# An antibody Fv against ParE

The target is plasmid stabilization system protein ParE from Burkholderiaceae.

Target sequence: MGQAKLKLLILEEAQEDTKDLCRYILRSFSAETWKQTSAELAVTFGNIRQFPQSGYVPAELSDFGCLNFREALSGRNRAIYGVCDDAIYIHFVTDTRRDLRTLLQKRLLRSRW

Starting Fv, numbered sequentially along each chain: VH: QVQLVQSGAEVQKPGASVKVSCKASGYTNTSYYMNWVRQATGQGLEWMGWMLFDDGETGYAQKFQGRVTLTRNTSISTAYMELTSLRSEDTAVYYCATDDGESNSPYDPFDYWGQGTLVTVSS VL: DIQLTQSPSSLSASVGDSVTITCRASQGIRNYLAWYQQRPGKVPEVLIYAASNLHSGVPSRFSGSGSGTDFTLTISSLQPEDVATYYCQKTLSGPYTFGQGTRLEIK

Predicted starting complex, target first:
């Protein structure tokens, strides 16, 4: 049984995305909503590990030839990931309605700190 | 019930700017995305950009990048769309439109639309 | 960017007819497609979301189908009030591209 038991790594900036999402949901909604959202994310990460090629290429990135990124949905959120060097890397965790190009711009600015 | 009420019709000259307002009521929080869509007379709908009302984050259609700016004033629940360097082809009805801010569904369409604001660009 | 191409651009039909409007996406969008109706002089209104789900208050003579790249809006038993322009739209994330529209008229 050829299996790609790939390690899933949540990159530091995606960990910060998750913390930002938590703060946003607690401020704007409730602790119960965050509990549901975090559980959905855990299921999504599990599905990515099992089927790493099942995600779709984000529309925002298709015109730039960023075809190694894929998205997996988790309720109103999505995880943006890539497979590289026999590991799965989670790059973004964000609301689906946000434009990834805009988020990438802001991440580059933030990472220069 | 969510309602979107837009500012009145505008007449502008080429090269000028216009700023259209959209006042939202009926939301219980600020977690909704305000979109702007325009429609020239007898033409189709053209999406311009989104803004998350909570933090003011924006994303723009490539066609309008650099000419459109979306902002808001949270104290009066009002979103703004500013379009600069106007040309005659910018003559259109401009709509604000938004999703259901309480939905956790990725299928969420634009449920609520403003009445539209006619912007006429004429020399 | 994903392009949505509607077909036909316009059509004319009689009351009671069944009409079909198609929308083709330039790449797969699963079922993240909405249909809107814009009656003359009115703002757009949602008909269908998630490709096939009828929005609240929409008559059952409207139905949507499809997934991936090919989508269809069907109006069975056409009524006089169905005179409008119909638009498909990609949802989920920006850009929220609209199709170019299909104008429906009654003979």
């Amino acid at each position: 049984m050829g299996q790609a038991k790939l390690k899933l790594l949540i990159l530091e900036e995606a960990q910060e995305d998750t913390k930002d999402l938590c703060r946003y949901i607690l401020r704007s909604f409730s602790a119960e909503t965050w509990k549901q959202t975090s559980a959905e994310l855990a299921v999504t990460f599990g599905n990515i590990r099992q089927f790493p090629q099942s995600g779709y290429v984000p529309a925002e990135l298709s015109d730039f030839g960023c075809l190694n990124f894929r998205e997996a949905l988790s309720g109103r959120n999505r995880a943006i990931y890539g497979v590289c060097d026999d590991a799965i890397y989670i790059h973004f965790v964000t609301d689906t309605r946000r434009d990834l190009r805009t988020l990438l711009q802001k991440r580059l600015l933030r990472s220069r700190w | 019930q969510v309602q979107l009420v837009q500012s009145g019709a505008e007449v502008q000259k080429p090269g000028a700017s216009v700023k259209v307002s959209c006042k939202a009521s009926g939301y219980t929080n600020t977690s909704y995305y305000m979109n702007w869509v325009r429609q020239a007379t007898g033409q189709g709908l053209e999406w311009m950009g989104w803004m998350l009302f909570d933090d003011g984050e924006t994303g723009y259609a490539q066609k309008f990048q650099g000419r459109v700016t979306l902002t808001r004033n949270t104290s009066i629940s009002t979103a703004y769309m500013e379009l600069t360097s106007l040309r005659s082809e910018d003559t259109a009805v401009y709509y604000c439109a938004t999703d259901d801010g309480e939905s956790n569904s990725p299928y969420d369409p634009f449920d609520y639309w403003g009445q539209g604001t006619l912007v006429t660009v004429s020399s | 960017d994903i392009q949505l191409t509607q077909s036909p651009s316009s059509l004319s039909a009689s009351v009671g007819d069944s009409v079909t409007i198609t929308c083709r996406a330039s790449q797969g969008i699963r079922n993240y497609l909405a249909w809107y109706q814009q009656r003359p002089g009115k703002v757009p209104e949602v008909l269908i979301y998630a490709a096939s789900n009828l929005h609240s208050g929409v008559p059952s003579r409207f139905s949507g189908s499809g997934s991936g790249t090919d989508f269809t809006l069907t109006i069975s038993s056409l009524q006089p009030e169905d005179v409008a322009t119909y638009y498909c739209q990609k949802t989920l994330s920006g850009p929220y591209t609209f199709g170019q529209g299909t104008r429906l008229e009654i003979k």

All structures and changes in binding described here are computed, not measured.

## CDR-L3 and the surrounding loops

With light-chain K90G in place, predicted binding falls. Lys90 in CDR-L3 only grazes target Ala59, and the variant has no reliable pose. So faint a contact explains little, though glycine may loosen the loop.

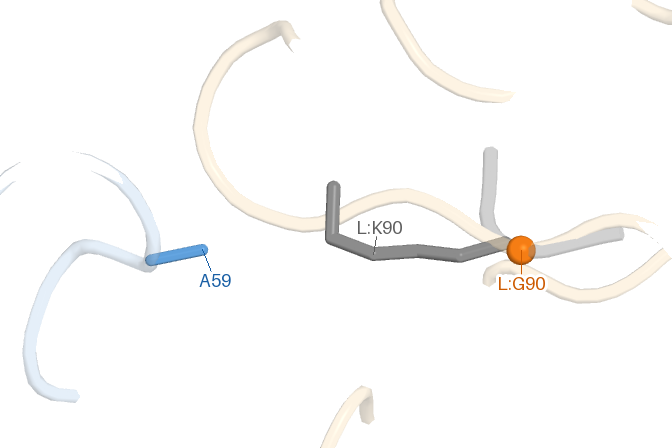
Light-chain K90G near target Ala59, laid onto the earlier pose, with the old side chain gray, the new one orange and target residues blue. The close-ups each come from a single predicted structure, whose polar contacts are dashed; the text follows the consensus of the predictions, so the two can differ.

Versus the working design, the variant with heavy-chain S31F, Y33L and P106V is predicted to be the weaker binder. In CDR-H1, Ser31 hydrogen-bonds to target Tyr24 and Ser28, while Tyr33 bonds to Asp95 and rests against Arg97. Pro106 in CDR-H3 skims target Gly75 and Arg76. Losing both hydroxyls could matter, but the new pose is uncertain and no substitution is isolated.

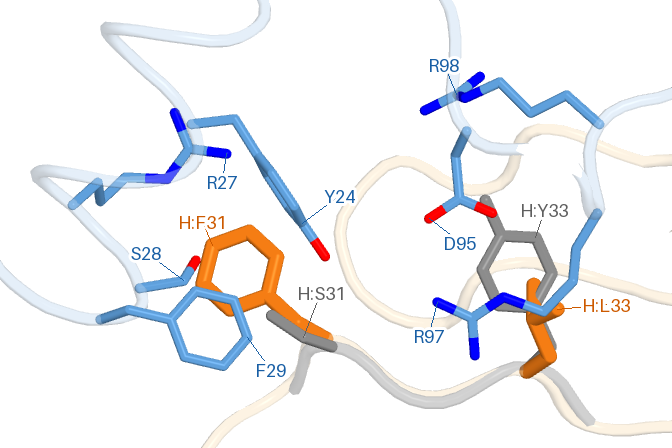
Heavy-chain S31F and Y33L laid onto the earlier pose, with target Tyr24, Ser28, Asp95 and Arg97.

If heavy-chain Y33E with light-chain Y32F and L92V is tested, it should come out behind the working design. Light-chain Tyr32 and Leu92 lie against target Leu73, and Leu92 also meets Thr96. No dependable pose emerges. Glutamate at heavy-chain 33 might be repelled by target Asp95, though any of the three changes could be responsible.

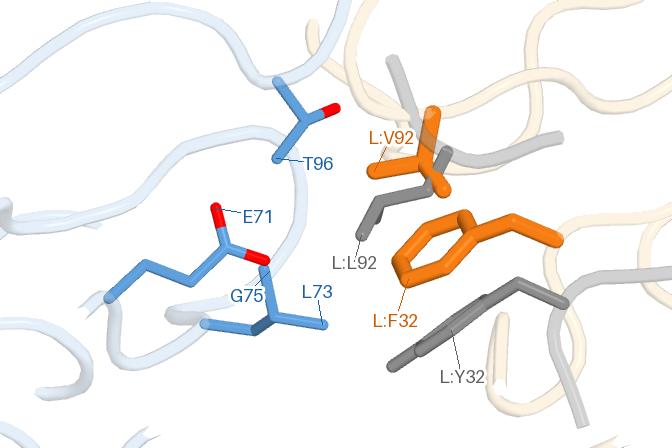
Light-chain L92V and Y32F with target Glu71, Leu73 and Thr96.

Heavy-chain S105W with light-chain K90F and Y96S lowers predicted affinity. The Ser105 backbone hydrogen-bonds to target Arg76, while Lys90 and Tyr96 just brush target Ala59 and Arg97, respectively. Tryptophan may crowd CDR-H3, but the model cannot place this variant with confidence.

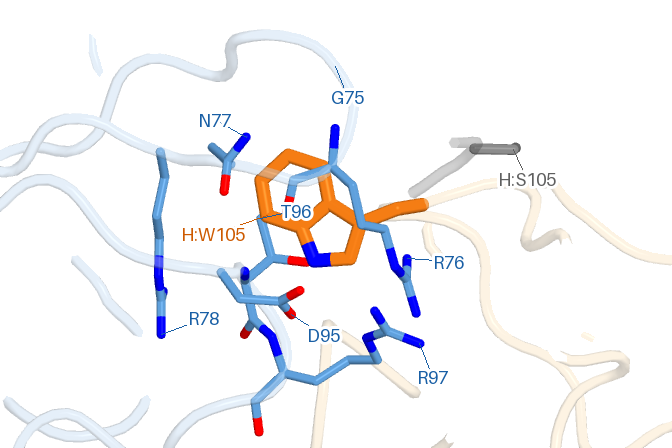
Heavy-chain S105W laid onto the earlier pose, with target Arg76 and its neighbors.

The takeaway for heavy-chain P106G with light-chain G28M and S93L is that predicted binding deteriorates. All three original residues make marginal contact: Pro106 with target Gly75 and Arg76, Gly28 with Tyr56, and Ser93 with Glu60, Arg78, Thr96 and Arg97. The pose is again unresolved. Removing a proline and a glycine may alter loop shape.

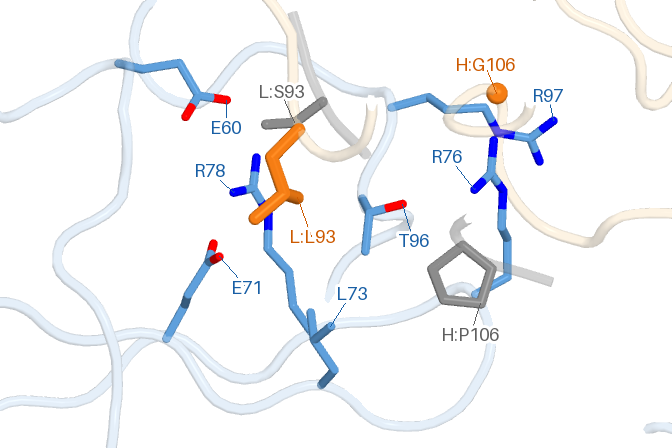
Light-chain S93L and heavy-chain P106G laid onto the earlier pose, with target Glu60, Arg76, Arg78 and Thr96.

With light-chain S93A alone, modelled binding drops. Alanine removes only a hydroxyl, yet no trustworthy pose remains. The polar target surroundings may suit serine better than alanine or leucine, although no specific bond accounts for this. The starting Fv is still the working design.

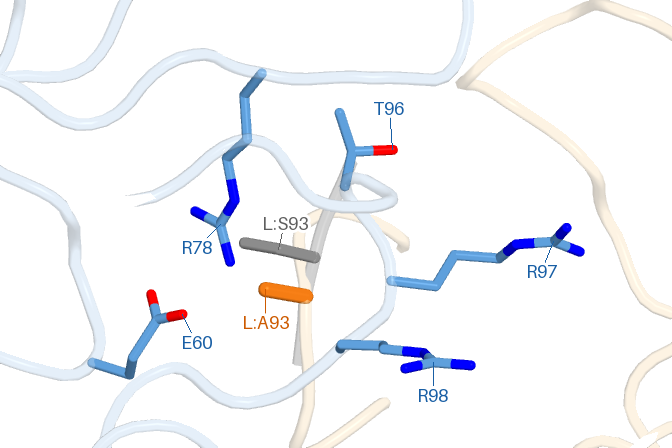
Light-chain S93A with target Glu60, Arg78, Thr96 and Arg97.

## The heavy-chain loops around target Phe29

Versus the working design, heavy-chain G101N is predicted to be a much stronger binder. Gly101 in CDR-H3 grazes target Phe29, and asparagine reaches lightly to Arg76 as well. Elsewhere, light-chain Asp1 no longer sits near the like-charged target Asp63. These small changes hardly explain so large a gain, though replacing glycine may steady the loop. G101N is carried forward.

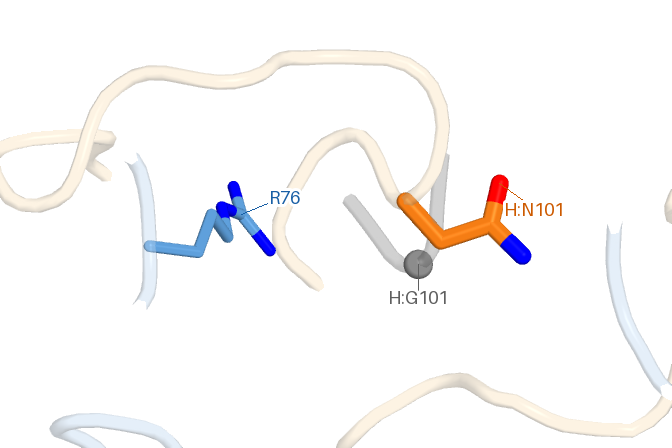
Heavy-chain G101N beside target Arg76.

If heavy-chain S31G is tested, it should come out ahead of the working design. Ser31 hydrogen-bonds to target Tyr24 and Ser28 and lies against Tyr24 and Phe29, whereas glycine keeps just a backbone bond to Tyr24. Heavy-chain Leu52 now meets Tyr24 and Asp54 bonds to Ser28, although heavy-chain Asn29 loses its bond to Ser28 and light-chain Leu92 leaves target Leu73. Removing the side chain may let CDR-H2 settle closer. S31G is kept.

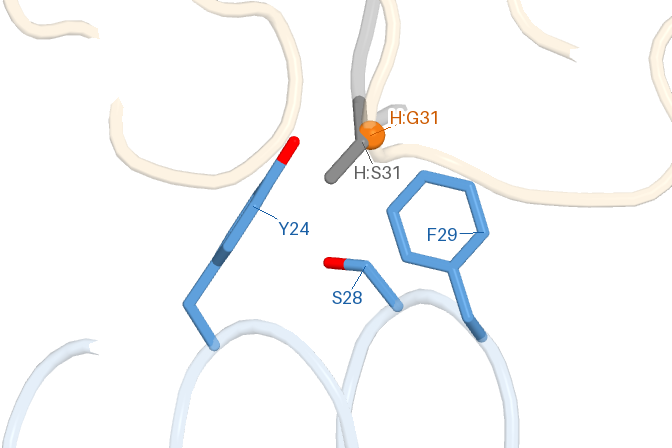
Heavy-chain S31G with target Tyr24, Ser28 and Phe29.

Heavy-chain N101D and N104Y with light-chain L92Q diminish predicted affinity. Asp101 lies against target Phe29, as Asn101 does. Tyr104 trades asparagine's bonds to target Glu40 and the Arg76 backbone for bonds to Asn77 and Asp95, plus broad packing that includes Ile25 and Phe29. Gln92 adds a backbone bond to Arg76. However, the pose shifts, parting heavy-chain Tyr33 from target Asp95 and heavy-chain Leu52 from Tyr24. The new contacts apparently fail to repay that disruption.

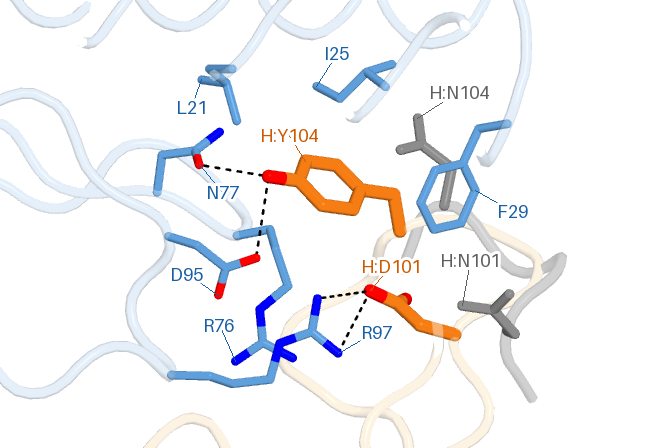
Heavy-chain N104Y and N101D, with the old binder laid onto the new pose, near target Ile25, Phe29, Arg76 and Asp95.

## The target's arginines and Glu71

The takeaway for heavy-chain D55N and D108N with light-chain Y32F is that predicted binding improves. Asn55 gives up a salt bridge to target Arg98, and Asn108 gives up one to Arg76. Phe32 loses tyrosine's bond to target Glu71 but stays against Leu73. Meanwhile, heavy-chain Asn101 gains hydrogen bonds to target Arg76 and Arg97, and the bond to target Ser28 passes from heavy-chain Asp54 back to Asn29. Trimming charge from these acidic loops may let them sit better, but no substitution can be credited alone. All three are carried forward.

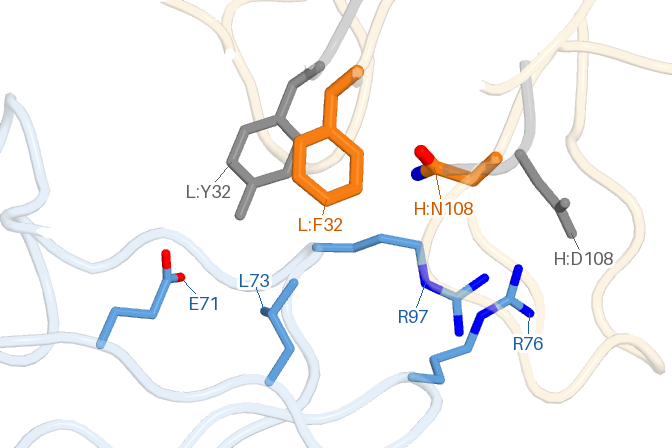
Light-chain Y32F and heavy-chain D108N with target Glu71, Leu73, Arg76 and Arg97.

With light-chain R30L in place, predicted binding falls. Arg30 in CDR-L1 lies against target Tyr56 and forms a salt bridge with Glu71. Leucine preserves only the Tyr56 contact, which suggests that the charge matters.

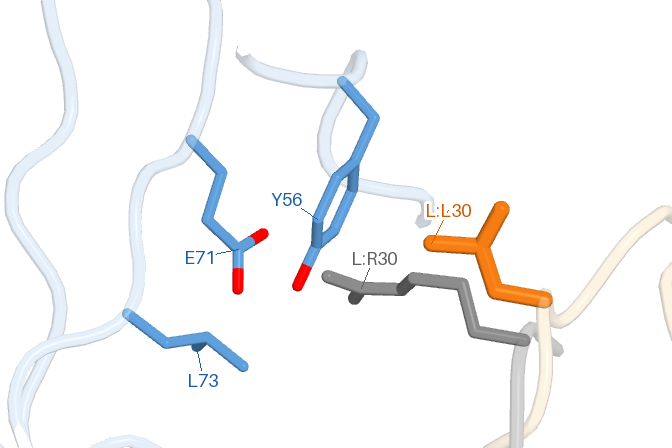
Light-chain R30L with target Tyr56, Glu71 and Leu73.

Versus the working design, heavy-chain N108T is probably an equally good binder. Asn108 skims target Arg76 and Arg97, while threonine hydrogen-bonds to Arg76. Heavy-chain Asp99 gains a salt bridge to that arginine, but Asn104 loses its bond to the Arg76 backbone. The exchanges seem to cancel, and Asn108 stays.

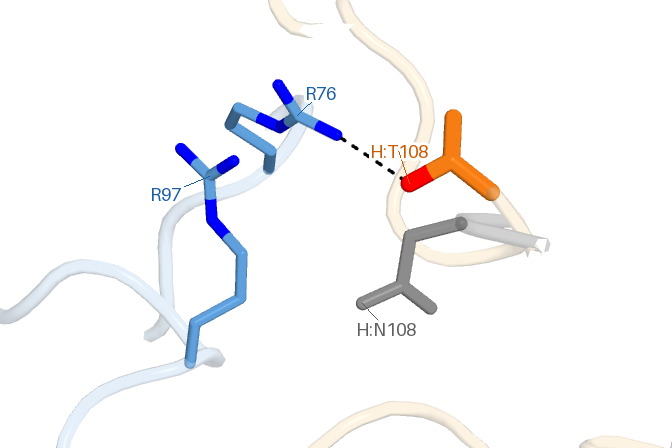
Heavy-chain N108T with target Arg76 and Arg97.

## The edge by target Arg27 and Ser28

If heavy-chain T30N is tested, it should come out about level with the working design. Thr30 has no lasting target contact and asparagine merely brushes target Ser28, so this position appears peripheral. Thr30 stays.

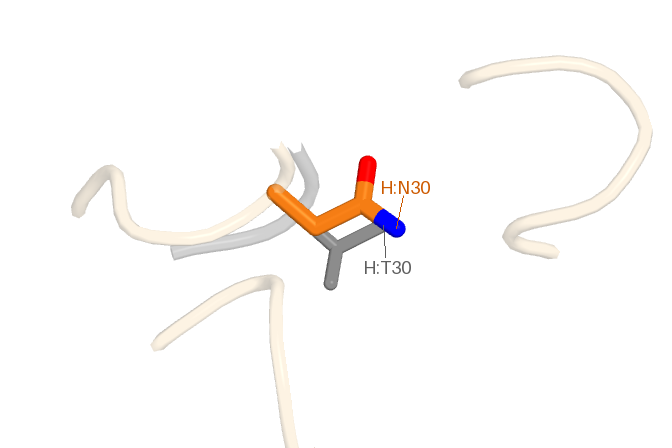
Heavy-chain T30N, with no target residue close enough to be drawn.

Heavy-chain D54Y and N101V with light-chain R30H reduce predicted affinity. Tyr54 replaces a salt bridge to target Arg27 with packing against Tyr24 and Arg27. Val101 meets target Phe29 and keeps the backbone bond to Arg76, but loses the bond to Arg97. His30, like leucine, retains target Tyr56 without the Glu71 bridge. Backbone bonds from heavy-chain Ser105 and light-chain Gly28 also disappear. Added packing seems not to offset these polar losses.

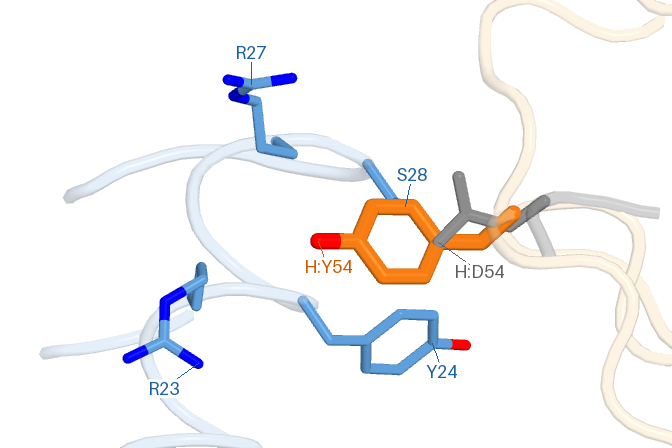
Heavy-chain D54Y with target Tyr24, Arg27 and Ser28.

## The resulting interface

The best design carries heavy-chain S31G, D55N, G101N and D108N with light-chain Y32F. It has a confidently modelled interface and is predicted to bind far better than the start.

Final sequence: VH: QVQLVQSGAEVQKPGASVKVSCKASGYTNTGYYMNWVRQATGQGLEWMGWMLFDNGETGYAQKFQGRVTLTRNTSISTAYMELTSLRSEDTAVYYCATDDNESNSPYNPFDYWGQGTLVTVSS VL: DIQLTQSPSSLSASVGDSVTITCRASQGIRNFLAWYQQRPGKVPEVLIYAASNLHSGVPSRFSGSGSGTDFTLTISSLQPEDVATYYCQKTLSGPYTFGQGTRLEIK

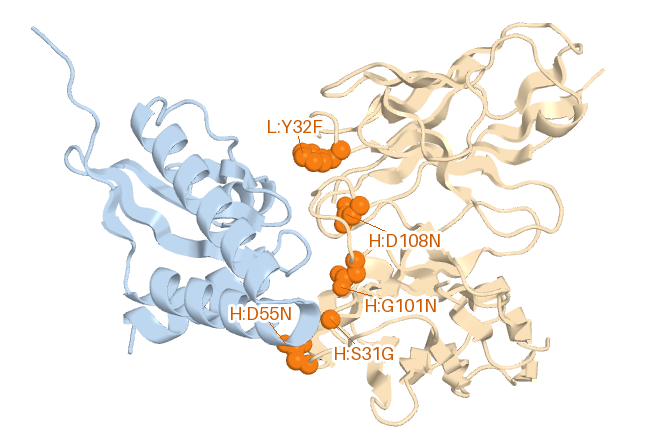
The final complex, with the target pale blue, the binder pale orange and side chains that differ from the start as orange spheres.

The predictions favor a polar CDR-H3 around target Arg76 and Arg97. The backbones of heavy-chain 100, 101, 103 and 105 hydrogen-bond to Arg76, while Asn101 and Asp99 engage Arg97, and Asn104 reaches target Glu40. Asparagine at heavy-chain 101 and glycine at 31 have the clearest support, since each was tried alone.

Around that center, the models retain heavy-chain aromatics Tyr33 and Trp50 against target Asp95 and Arg97 to Asp99, and heavy-chain acids Asp54 and Glu57 opposite target Arg27 and Arg98. They favor light-chain Arg30 facing target Glu71, with light-chain Phe32 covering Leu73 and Leu92 meeting Thr96. Not every salt bridge is needed, as neutral residues serve at heavy-chain 55 and 108.

The predictions argue against removing the charge at light-chain 30, or replacing light-chain Lys90 with glycine or Ser93 with alanine, despite their faint contacts. Bulky aromatics at heavy-chain 31, 54, 104 and 105 also warrant caution, though each appeared only alongside other substitutions.